# Mutating a helical minibinder against a response regulator receiver protein

Target, a response regulator receiver protein from Acidimicrobiaceae: MARILIATDAPEVRDELVATLADGDYELWGVDEGRRVRRAVAELDPELVVLDAHIGTMGGIACTVDLRLEADAGRLRPTRVLLLLDRRADVFTAKRARVDGFVVRPASPVLIRTAVREVLEGGVFIDHSYQPVLAPVPASSVALGVAGAAAPEELA

Starting binder, 72 residues: GLSLEEFERELRIFRKLIEIVKEDAREQYRIFKEQNPGGGDEEELEEFVEDILEMAERVLSYFLKVLEEFFQ

Here is the predicted structure of the unmutated complex.
Amino acid sequence: MARILIATDAPEVRDELVATLADGDYELWGVDEGRRVRRAVAELDPELVVLDAHIGTMGGIACTVDLRLEADAGRLRPTRVLLLLDRRADVFTAKRARVDGFVVRPASPVLIRTAVREVLEGGVFIDHSYQPVLAPVPASSVALGVAGAAAPEELA
Amino acid sequence: GLSLEEFERELRIFRKLIEIVKEDAREQYRIFKEQNPGGGDEEELEEFVEDILEMAERVLSYFLKVLEEFFQ
Repeated sequence: MARILIATDAPEVRDELVATLADGDYELWGVDEGRRVRRAVAELDPELVVLDAHIGTMGGIACTVDLRLEADAGRLRPTRVLLLLDRRADVFTAKRARVDGFVVRPASPVLIRTAVREVLEGGVFIDHSYQPVLAPVPASSVALGVAGAAAPEELA
Repeated sequence: GLSLEEFERELRIFRKLIEIVKEDAREQYRIFKEQNPGGGDEEELEEFVEDILEMAERVLSYFLKVLEEFFQ
């Protein structure tokens, strides 16, 4: 049973993710403040963080950078990150922050379940609905880093 | 209030975010030029610039809160 940390301060996003993932073989945990994500990841040691780009004052991209800097320094075990974006303009920034995948909201439950499964299996998930037709290659340069937890609240 | 260690961590995150925003802006401009070899229209250029500036503003707004917290 994979442990998944859901990081969002929007109750509607949290409830949607819990409902979407509830029938999977997952243990779901929550954190509702961006500054607590790194600590939660360190304490919980989750297999995946599903991270709302809009979380708190820190934001999901900043949280990812924090996790990657700690993992690069050897102070944290790498953990996989799936980032939920609210605008396409952030796709390249997310890739440079080394997320393991992203989806751009609104996203169907099927898309979210697929993204979670693929990232947990060690893949990189790219939501192609927002990729420009003439996008540059290296789209394959999405970071494959895994970083990993915050004072979790068990959600299910 | 932040401790000095906490502030130094936030500063490292901020520096990395600035690097990322700068690299993203350069790459997005390169793509824009490839897709608009005659220059795009004024509205497309303005939207492109505003998207980059919005990310930069988010990064700055976050760090300003860090500074307020450290100096209280």

The site was a mostly helical surface of the target. Ile61, Ala62, Val65, Phe92 and Ala97 supplied nonpolar patches, bordered by charged residues including Arg35, Arg38, Glu70, Arg87, Asp90 and Arg96. The binder lay against it with two helices.

All structures were predicted, and effects on binding were computed from them rather than measured. Each design was compared with its parent, the best design up to that point.

## 1. K16R, D24N, E27Y

In helix 1, Lys16 rested on target Val65, Asp24 touched target Phe92 and hydrogen-bonded to Thr93, and Glu27 only grazed target Arg96 and Pro136. Predicted affinity increased, and this design became the parent.

Arg16 kept Val65 and added a hydrogen bond to the backbone of target Arg96, despite their like charges. Asn24 touched Phe92 and Thr93 without the earlier hydrogen bond, while Tyr27 took over from binder Gln28 against Phe92. The backbone bond and aromatic contact may both have helped, but neither was tested alone.

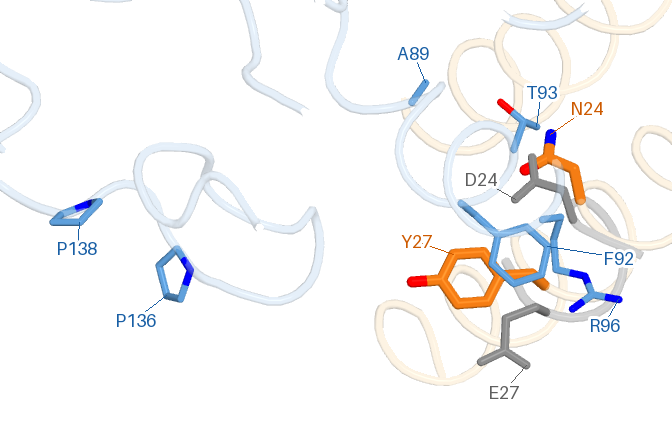
D24N and E27Y near target Phe92, Thr93 and Arg96, with old side chains gray, new ones orange and target residues blue. Each close-up shows one of several predicted models, with close polar atoms joined by dashes; the discussion ignores those that don't recur across predictions.

## 2. N24A, E54Q, R58Y

Asn24 contacted target Phe92 and Thr93. In helix 2, Glu54 lay against target Arg87, and Arg58 formed a salt bridge with target Asp90. Predicted affinity decreased.

Ala24 reached only Phe92, and Gln54 hydrogen-bonded to Arg87. Tyr58 touched target Ile61 and bonded to the backbone of target Met58 and Ala62. These gains apparently did not repay the lost salt bridge and Thr93 contact.

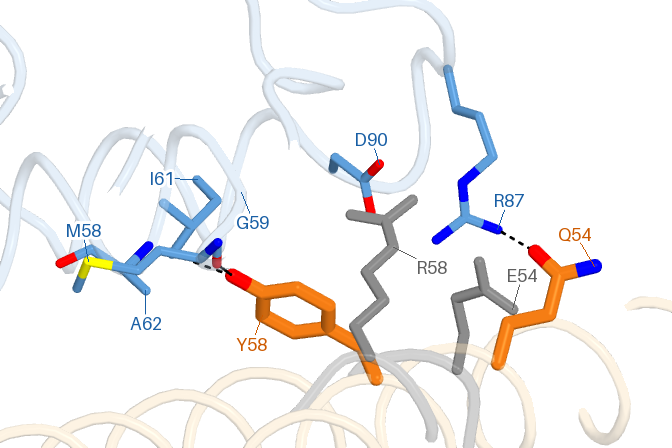
R58Y and E54Q beside target Met58, Ile61, Arg87 and Asp90.

## 3. R9E, K65S

Binder Arg9 paired with target Glu70 while lying against target Arg38; binder Lys65 had no stable contact. The pair of mutations decreased predicted affinity sharply.

Glu9 formed a salt bridge with Arg38 instead, and Ser65 skimmed target Arg35. Relieving a like-charge contact looked favorable, so the Glu70 pairing may have mattered more, although K65S could also have contributed.

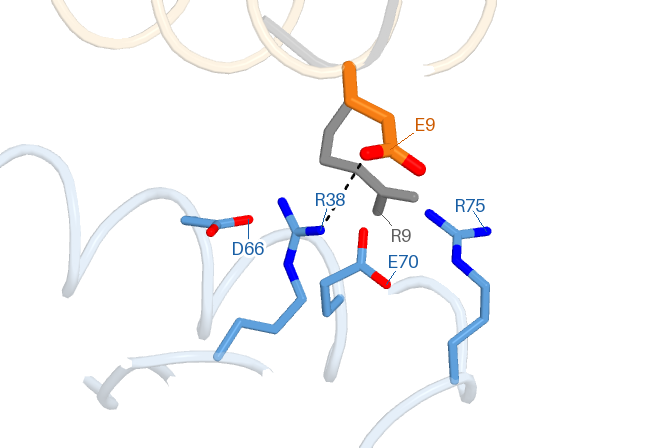
R9E among target Arg38, Asp66, Glu70 and Arg75.

## 4. I13Y, Q28I

Both positions were in helix 1, where Ile13 sat against target Asp66 and Gln28 brushed target Ala89. A large decrease in predicted affinity followed.

The binder could not be placed reliably, leaving no new contacts to interpret. Tyrosine may have been too bulky against the target helix.

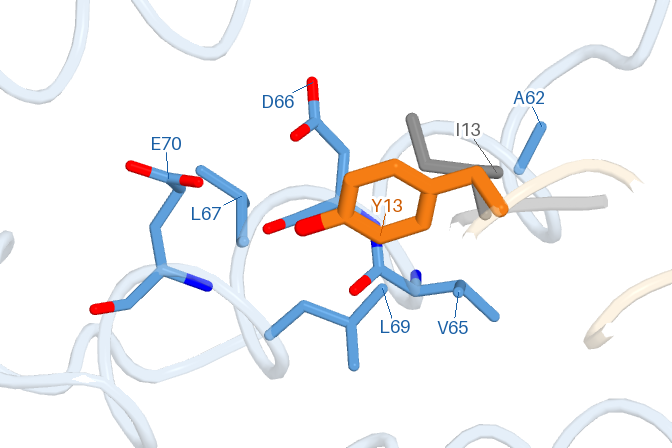
I13Y overlaid on the parent's pose, near target Ala62, Val65 and Asp66.

## 5. R12P, L17R

Binder Arg12 lay near the like-charged target Arg75, and Leu17 touched target Ala62. Predicted affinity decreased steeply.

The binder docked differently, with Arg17 paired to target Asp90 and Pro12 making no lasting contact. Proline disrupts helices, and arginine suits a nonpolar patch poorly, so either could have upset the original arrangement.

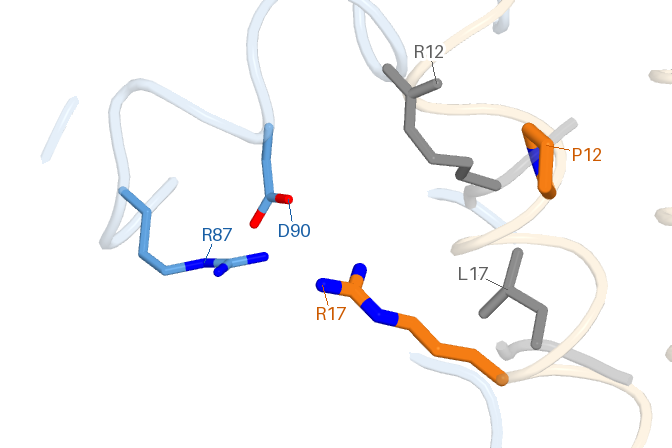
L17R and R12P with target Arg87 and Asp90, the parent overlaid on the new pose.

## 6. E23L, V59Y

Glu23 leaned on target Phe92 and formed a salt bridge with target Arg96, while Val59 in helix 2 had no regular partner. This design showed a large decrease in predicted affinity.

Leu23 only grazed Arg96, and Tyr59 made marginal contact with target Met58, Ile61 and Thr93. A charge pair had been traded for little packing, a plausible cause of the decrease.

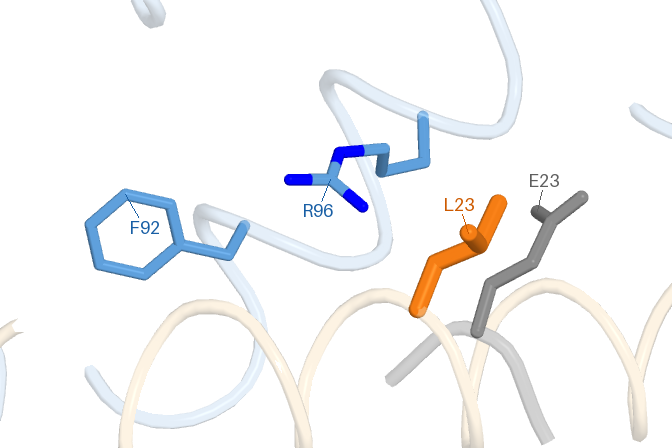
E23L beside target Phe92 and Arg96.

## 7. Y27E, Q35E, R58E

Binder Tyr27 lay on target Phe92, binder Gln35 on target Val133 and Leu134, and binder Arg58 paired with target Asp90. Together the mutations decreased predicted affinity.

The binder shifted. Glu27 still touched Phe92, Glu35 disengaged, and Glu58 paired with target Arg87 as binder Asp51 lost that partner. The added acid seemed merely to replace one salt bridge while the aromatic contact and Asp90 pairing were given up.

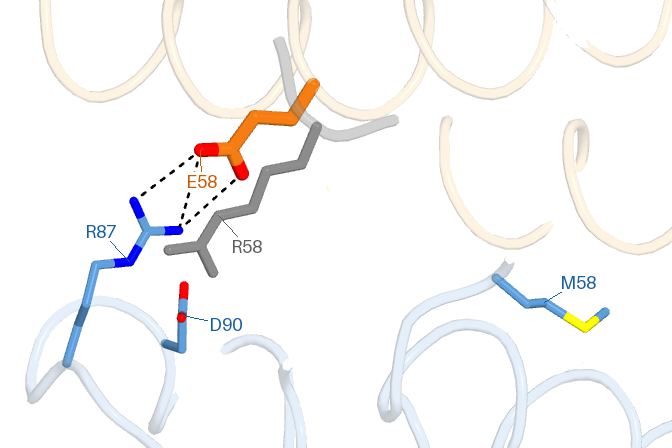
R58E near target Met58, Arg87 and Asp90.

## 8. I20V, N24T, Y27L

These positions ran along one face of helix 1. Ile20 contacted target Thr93, Arg96 and Ala97, Asn24 touched Phe92 and Thr93, and Tyr27 met Phe92. Predicted affinity decreased greatly.

No dependable binding arrangement emerged. Smaller side chains at 20 and 27 may have left this patch underfilled, though the mutations could not be separated.

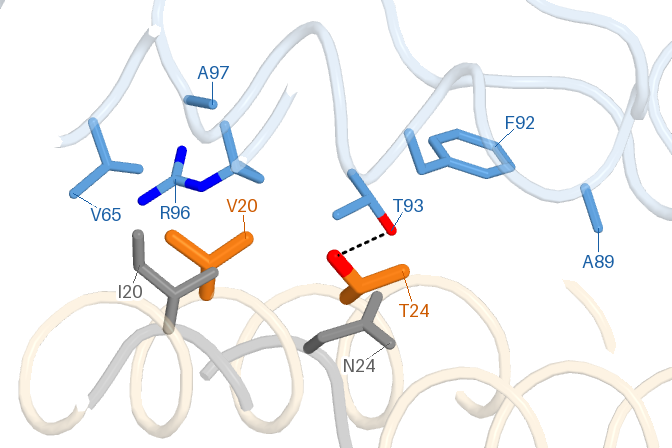
I20V and N24T with target Phe92, Thr93, Arg96 and Ala97.

## 9. R58I, Y62E

Binder Arg58 bridged to target Asp90, and binder Tyr62 covered target Thr57 and Met58. The result was a decrease in predicted affinity.

In a shifted complex, Ile58 and Glu62 touched Ala139 and Ala143 in the target's C-terminal stretch, and binder Leu17 left target Ala62. Removing both a salt bridge and an aromatic contact probably loosened helix 2 from its site.

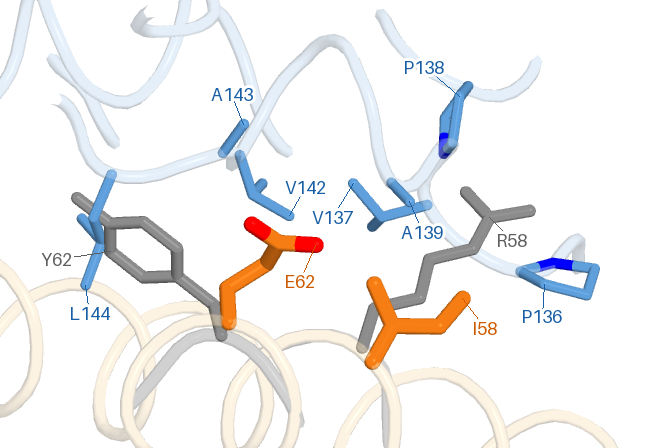
R58I and Y62E near target Ala139 and Ala143, the parent overlaid on the new pose.

## 10. I13D, I20K, K65A

Ile13 touched target Asp66, Ile20 nestled among target Thr93, Arg96 and Ala97, and binder Lys65 was largely free. Predicted affinity suffered a large decrease.

The model gave no trustworthy placement. On the parent's geometry, Asp13 would face Asp66 and Lys20 would face Arg96, so both nonpolar contacts would likely have become repulsive.

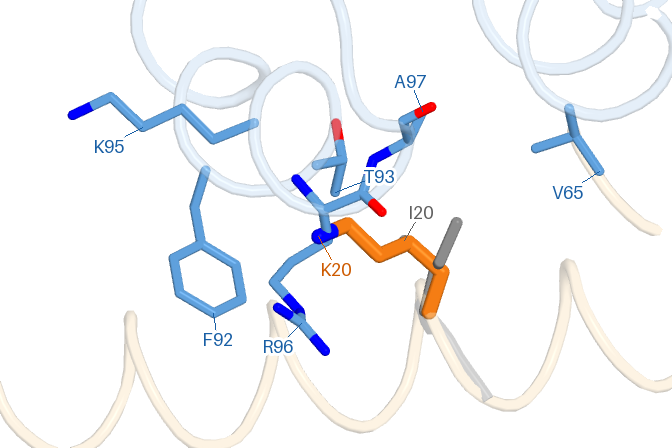
I20K overlaid on the parent's pose, near target Thr93, Arg96 and Ala97.

## 11. E34H, D51G

Glu34 in helix 1 brushed target Leu134. Asp51 in helix 2 paired with target Arg87 and touched target Ala89. Predicted affinity was essentially unchanged, and the parent was retained.

Neither His34 nor Gly51 kept a stable contact. The Asp51 salt bridge therefore seemed dispensable, perhaps because exposed charge pairs gain little over contact with water.

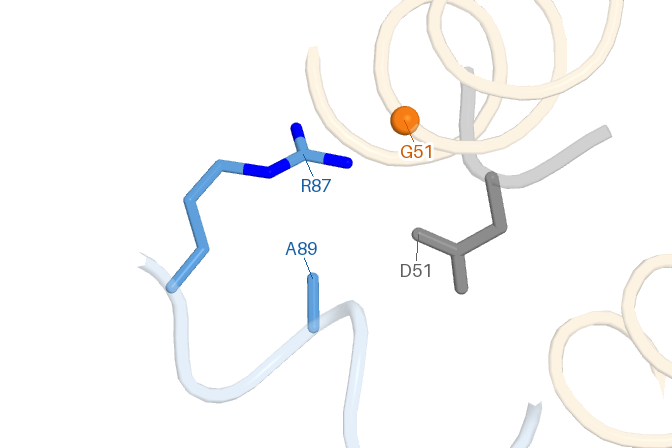
D51G beside target Arg87 and Ala89.

## 12. Y27D, R58Y, V59T

Tyr27 rested against target Phe92, binder Arg58 paired with target Asp90, and Val59 had no consistent contact. Predicted affinity decreased markedly.

The binder moved, and Asp27 formed a salt bridge with target Arg96. Tyr58 merely skimmed target Gly59, while binder Thr59 stayed unengaged. As in design 7, a new charge pair apparently failed to replace the ring at 27 and the arginine at 58.

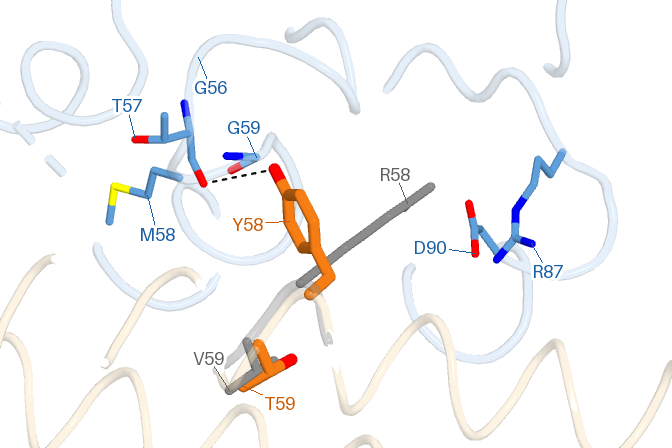
R58Y and V59T near target Met58, Gly59, Arg87 and Asp90.

## 13. L17D, I20Y, E23D

In the middle of helix 1, Leu17 met target Ala62, Ile20 met target Thr93, Arg96 and Ala97, and Glu23 touched Phe92 and paired with Arg96. The decrease in predicted affinity was large.

The binder adopted another orientation, with Tyr20 on target Val65 and both aspartates out of steady contact. Charge at 17, bulk at 20 and shorter reach at 23 could each have spoiled the fit.

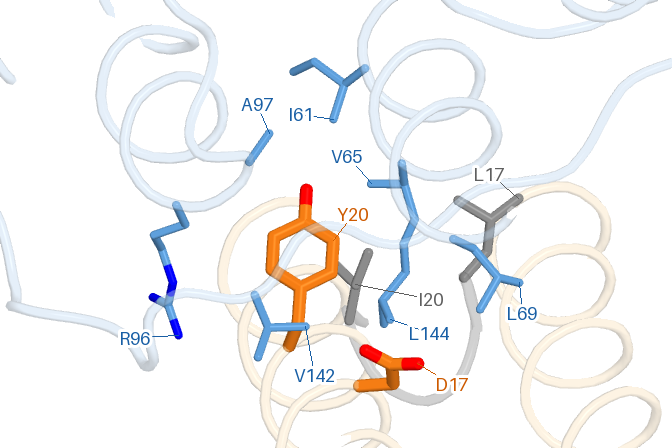
I20Y and L17D near target Ile61, Val65, Arg96 and Ala97.

## 14. R9F, R16H, Y62K

Arg9 touched target Arg38 and paired with Glu70. Arg16 contacted target Val65 and the Arg96 backbone, and binder Tyr62 lay over target Thr57 and Met58. These changes sharply decreased predicted affinity.

Phe9 spread across target Arg38, Asp66, Leu69 and Glu70, His16 touched Leu69, and Lys62 touched target Met58 and Ala62. The wider packing probably could not offset the lost salt bridge, backbone hydrogen bond and ring at 62.

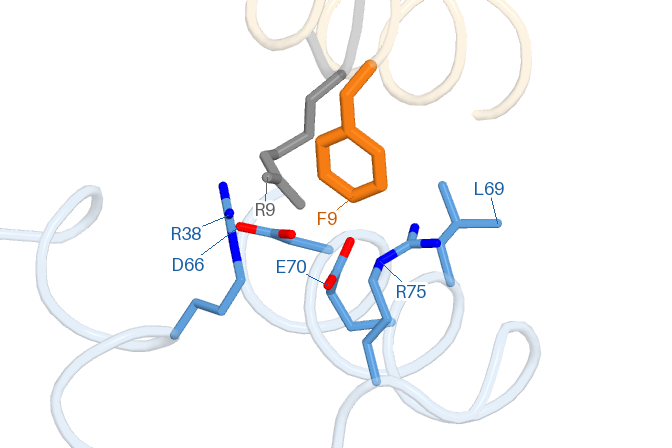
R9F among target Arg38, Asp66, Leu69 and Glu70.

## 15. R16W, R58W, Y62D

Binder Arg16 engaged target Val65 and the Arg96 backbone, binder Arg58 engaged target Asp90, and binder Tyr62 engaged target Thr57 and Met58. Predicted affinity decreased by a wide margin.

Trp16 preserved the backbone bond and touched target Val65, Arg68, Leu69 and Arg98. However, the binder shifted, Trp58 found no stable partner, and Asp62 paired with target Arg35. Losses along helix 2 may have outweighed any benefit from Trp16.

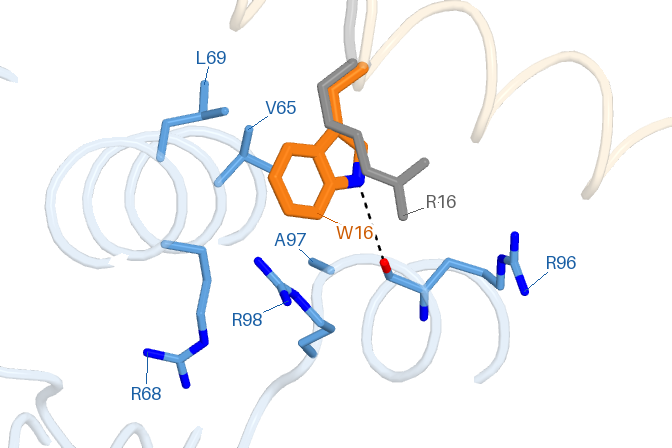
R16W near target Val65, Arg68, Leu69, Arg96 and Arg98.

## 16. I13V, Y27W

Ile13 contacted target Asp66, and Tyr27 contacted target Phe92. Predicted affinity showed a steep decrease.

Val13 touched target Ala62, Val65 and Asp66, and Trp27 stayed on Phe92. Binder Asp51 lost its contacts, but design 11 had tolerated that. The contacts did not explain so large an effect.

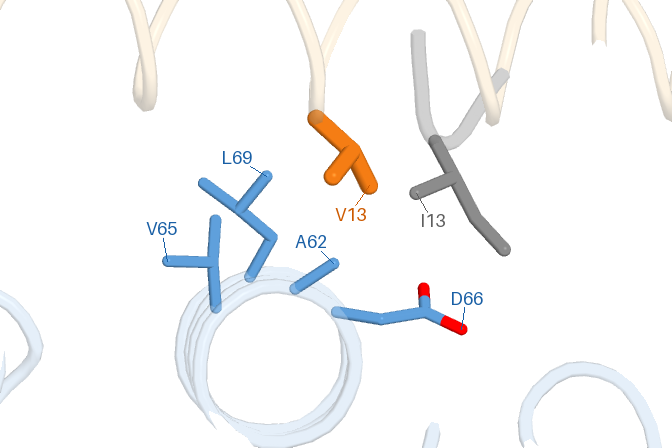
I13V beside target Ala62, Val65, Asp66 and Leu69.

## 17. M55F, Y62F

In helix 2, Met55 touched target Thr93, and Tyr62 lay on target Thr57 and Met58. The two mutations increased predicted affinity, making this design the new parent.

Phe55 kept Thr93 and also reached target Ile61, while Phe62 stayed on Met58 without Thr57. The rigid ring at 55 may have filled the nonpolar space better, and position 62 seemed not to need a hydroxyl. Their separate contributions remained unknown.

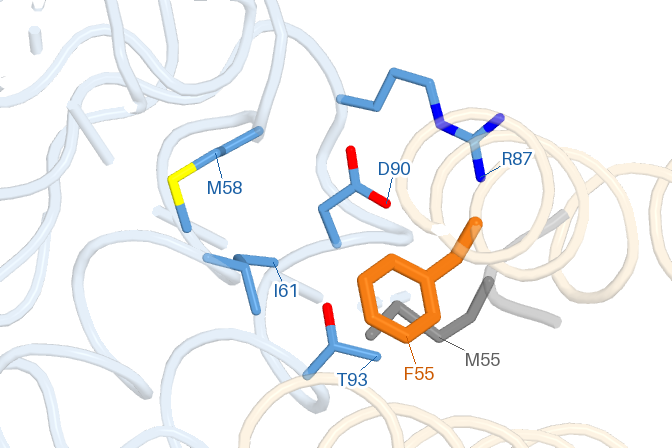
M55F among target Met58, Ile61, Asp90 and Thr93.

## 18. I13R, Y27L, F55T

In the new parent, Ile13 touched target Val65 and Asp66, Tyr27 touched target Phe92, and Phe55 spanned target Ile61 and Thr93. Predicted affinity decreased heavily.

No convincing complex was obtained. Although Arg13 might have paired with Asp66, the design probably gave up too much nonpolar packing across the two helices.

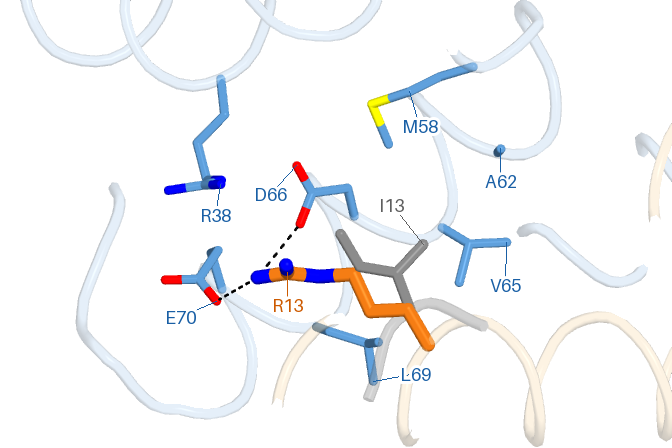
I13R near target Ala62, Val65, Asp66 and Glu70.

## 19. I13F, E50Q, F55N

Ile13 lay against target Val65 and Asp66, Glu50 grazed target Arg87, and Phe55 contacted target Ile61 and Thr93. There was a large decrease in predicted affinity.

The binder shifted, with Phe13 adding target Met58 and Ala62 to its contacts. Gln50 disengaged, Asn55 hydrogen-bonded to the backbone of target Ser140, and binder Glu54 left Arg87. Losing the ring at 55 while enlarging position 13 may have displaced helix 2.

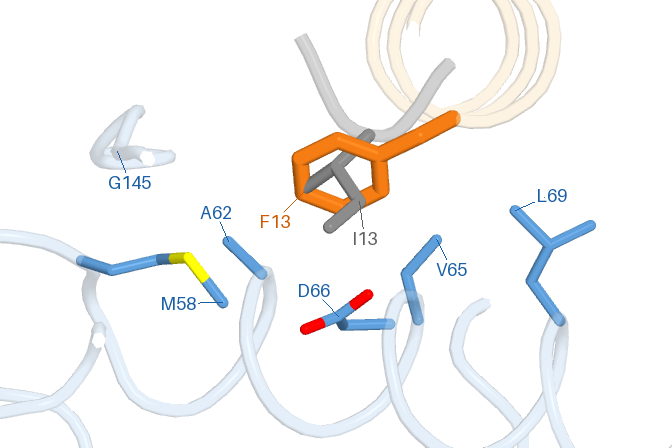
I13F near target Met58, Ala62, Val65 and Asp66.

## The final design

Design 17 was the best overall, carrying K16R, D24N, E27Y, M55F and Y62F. Its interface was modelled with confidence, and its predicted affinity was far higher than that of the starting binder.

Final sequence: GLSLEEFERELRIFRRLIEIVKENARYQYRIFKEQNPGGGDEEELEEFVEDILEFAERVLSFFLKVLEEFFQ

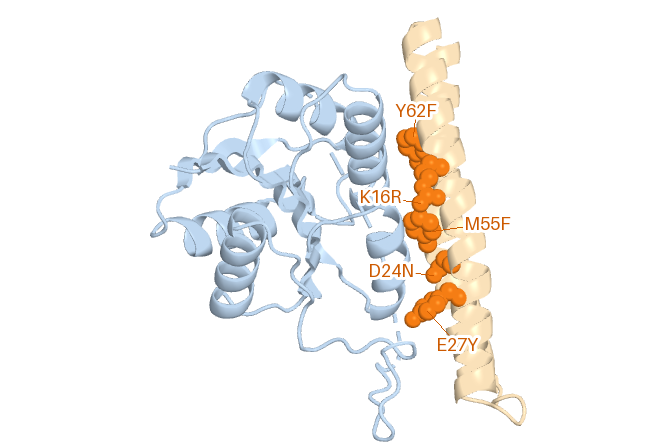
The final complex, with the target pale blue, the binder pale orange and side chains that differ from the start shown as orange spheres.

## What the predictions favor

Because mutations always came in groups, preferences at single positions are inferences. The predictions favored a nonpolar center, with binder Ile13, Leu17 and Ile20 covering the target from Ile61, Ala62 and Val65 across to Thr93 and Ala97. Every design that altered one of these three lost much predicted affinity. Aromatic residues suited the surrounding surface: binder Tyr27 on target Phe92, Phe55 on Ile61 and Thr93, and Phe62 on Met58.

Among polar contacts, the predictions favored binder Arg9 paired with target Glu70, Glu23 paired with Arg96, Arg16 reaching the Arg96 backbone, and neutral Asn24 against Phe92 and Thr93. Designs replacing binder Arg58 all fared worse, although its Asp90 salt bridge was not evident in the final complex. Binder Glu34 and Asp51 appeared replaceable.

The changes to avoid were charged or resized side chains in the nonpolar center, charges at binder positions 27 and 62, and small polar residues at 55. New salt bridges or broader contacts were a poor guide to predicted affinity when they came at the expense of this packing.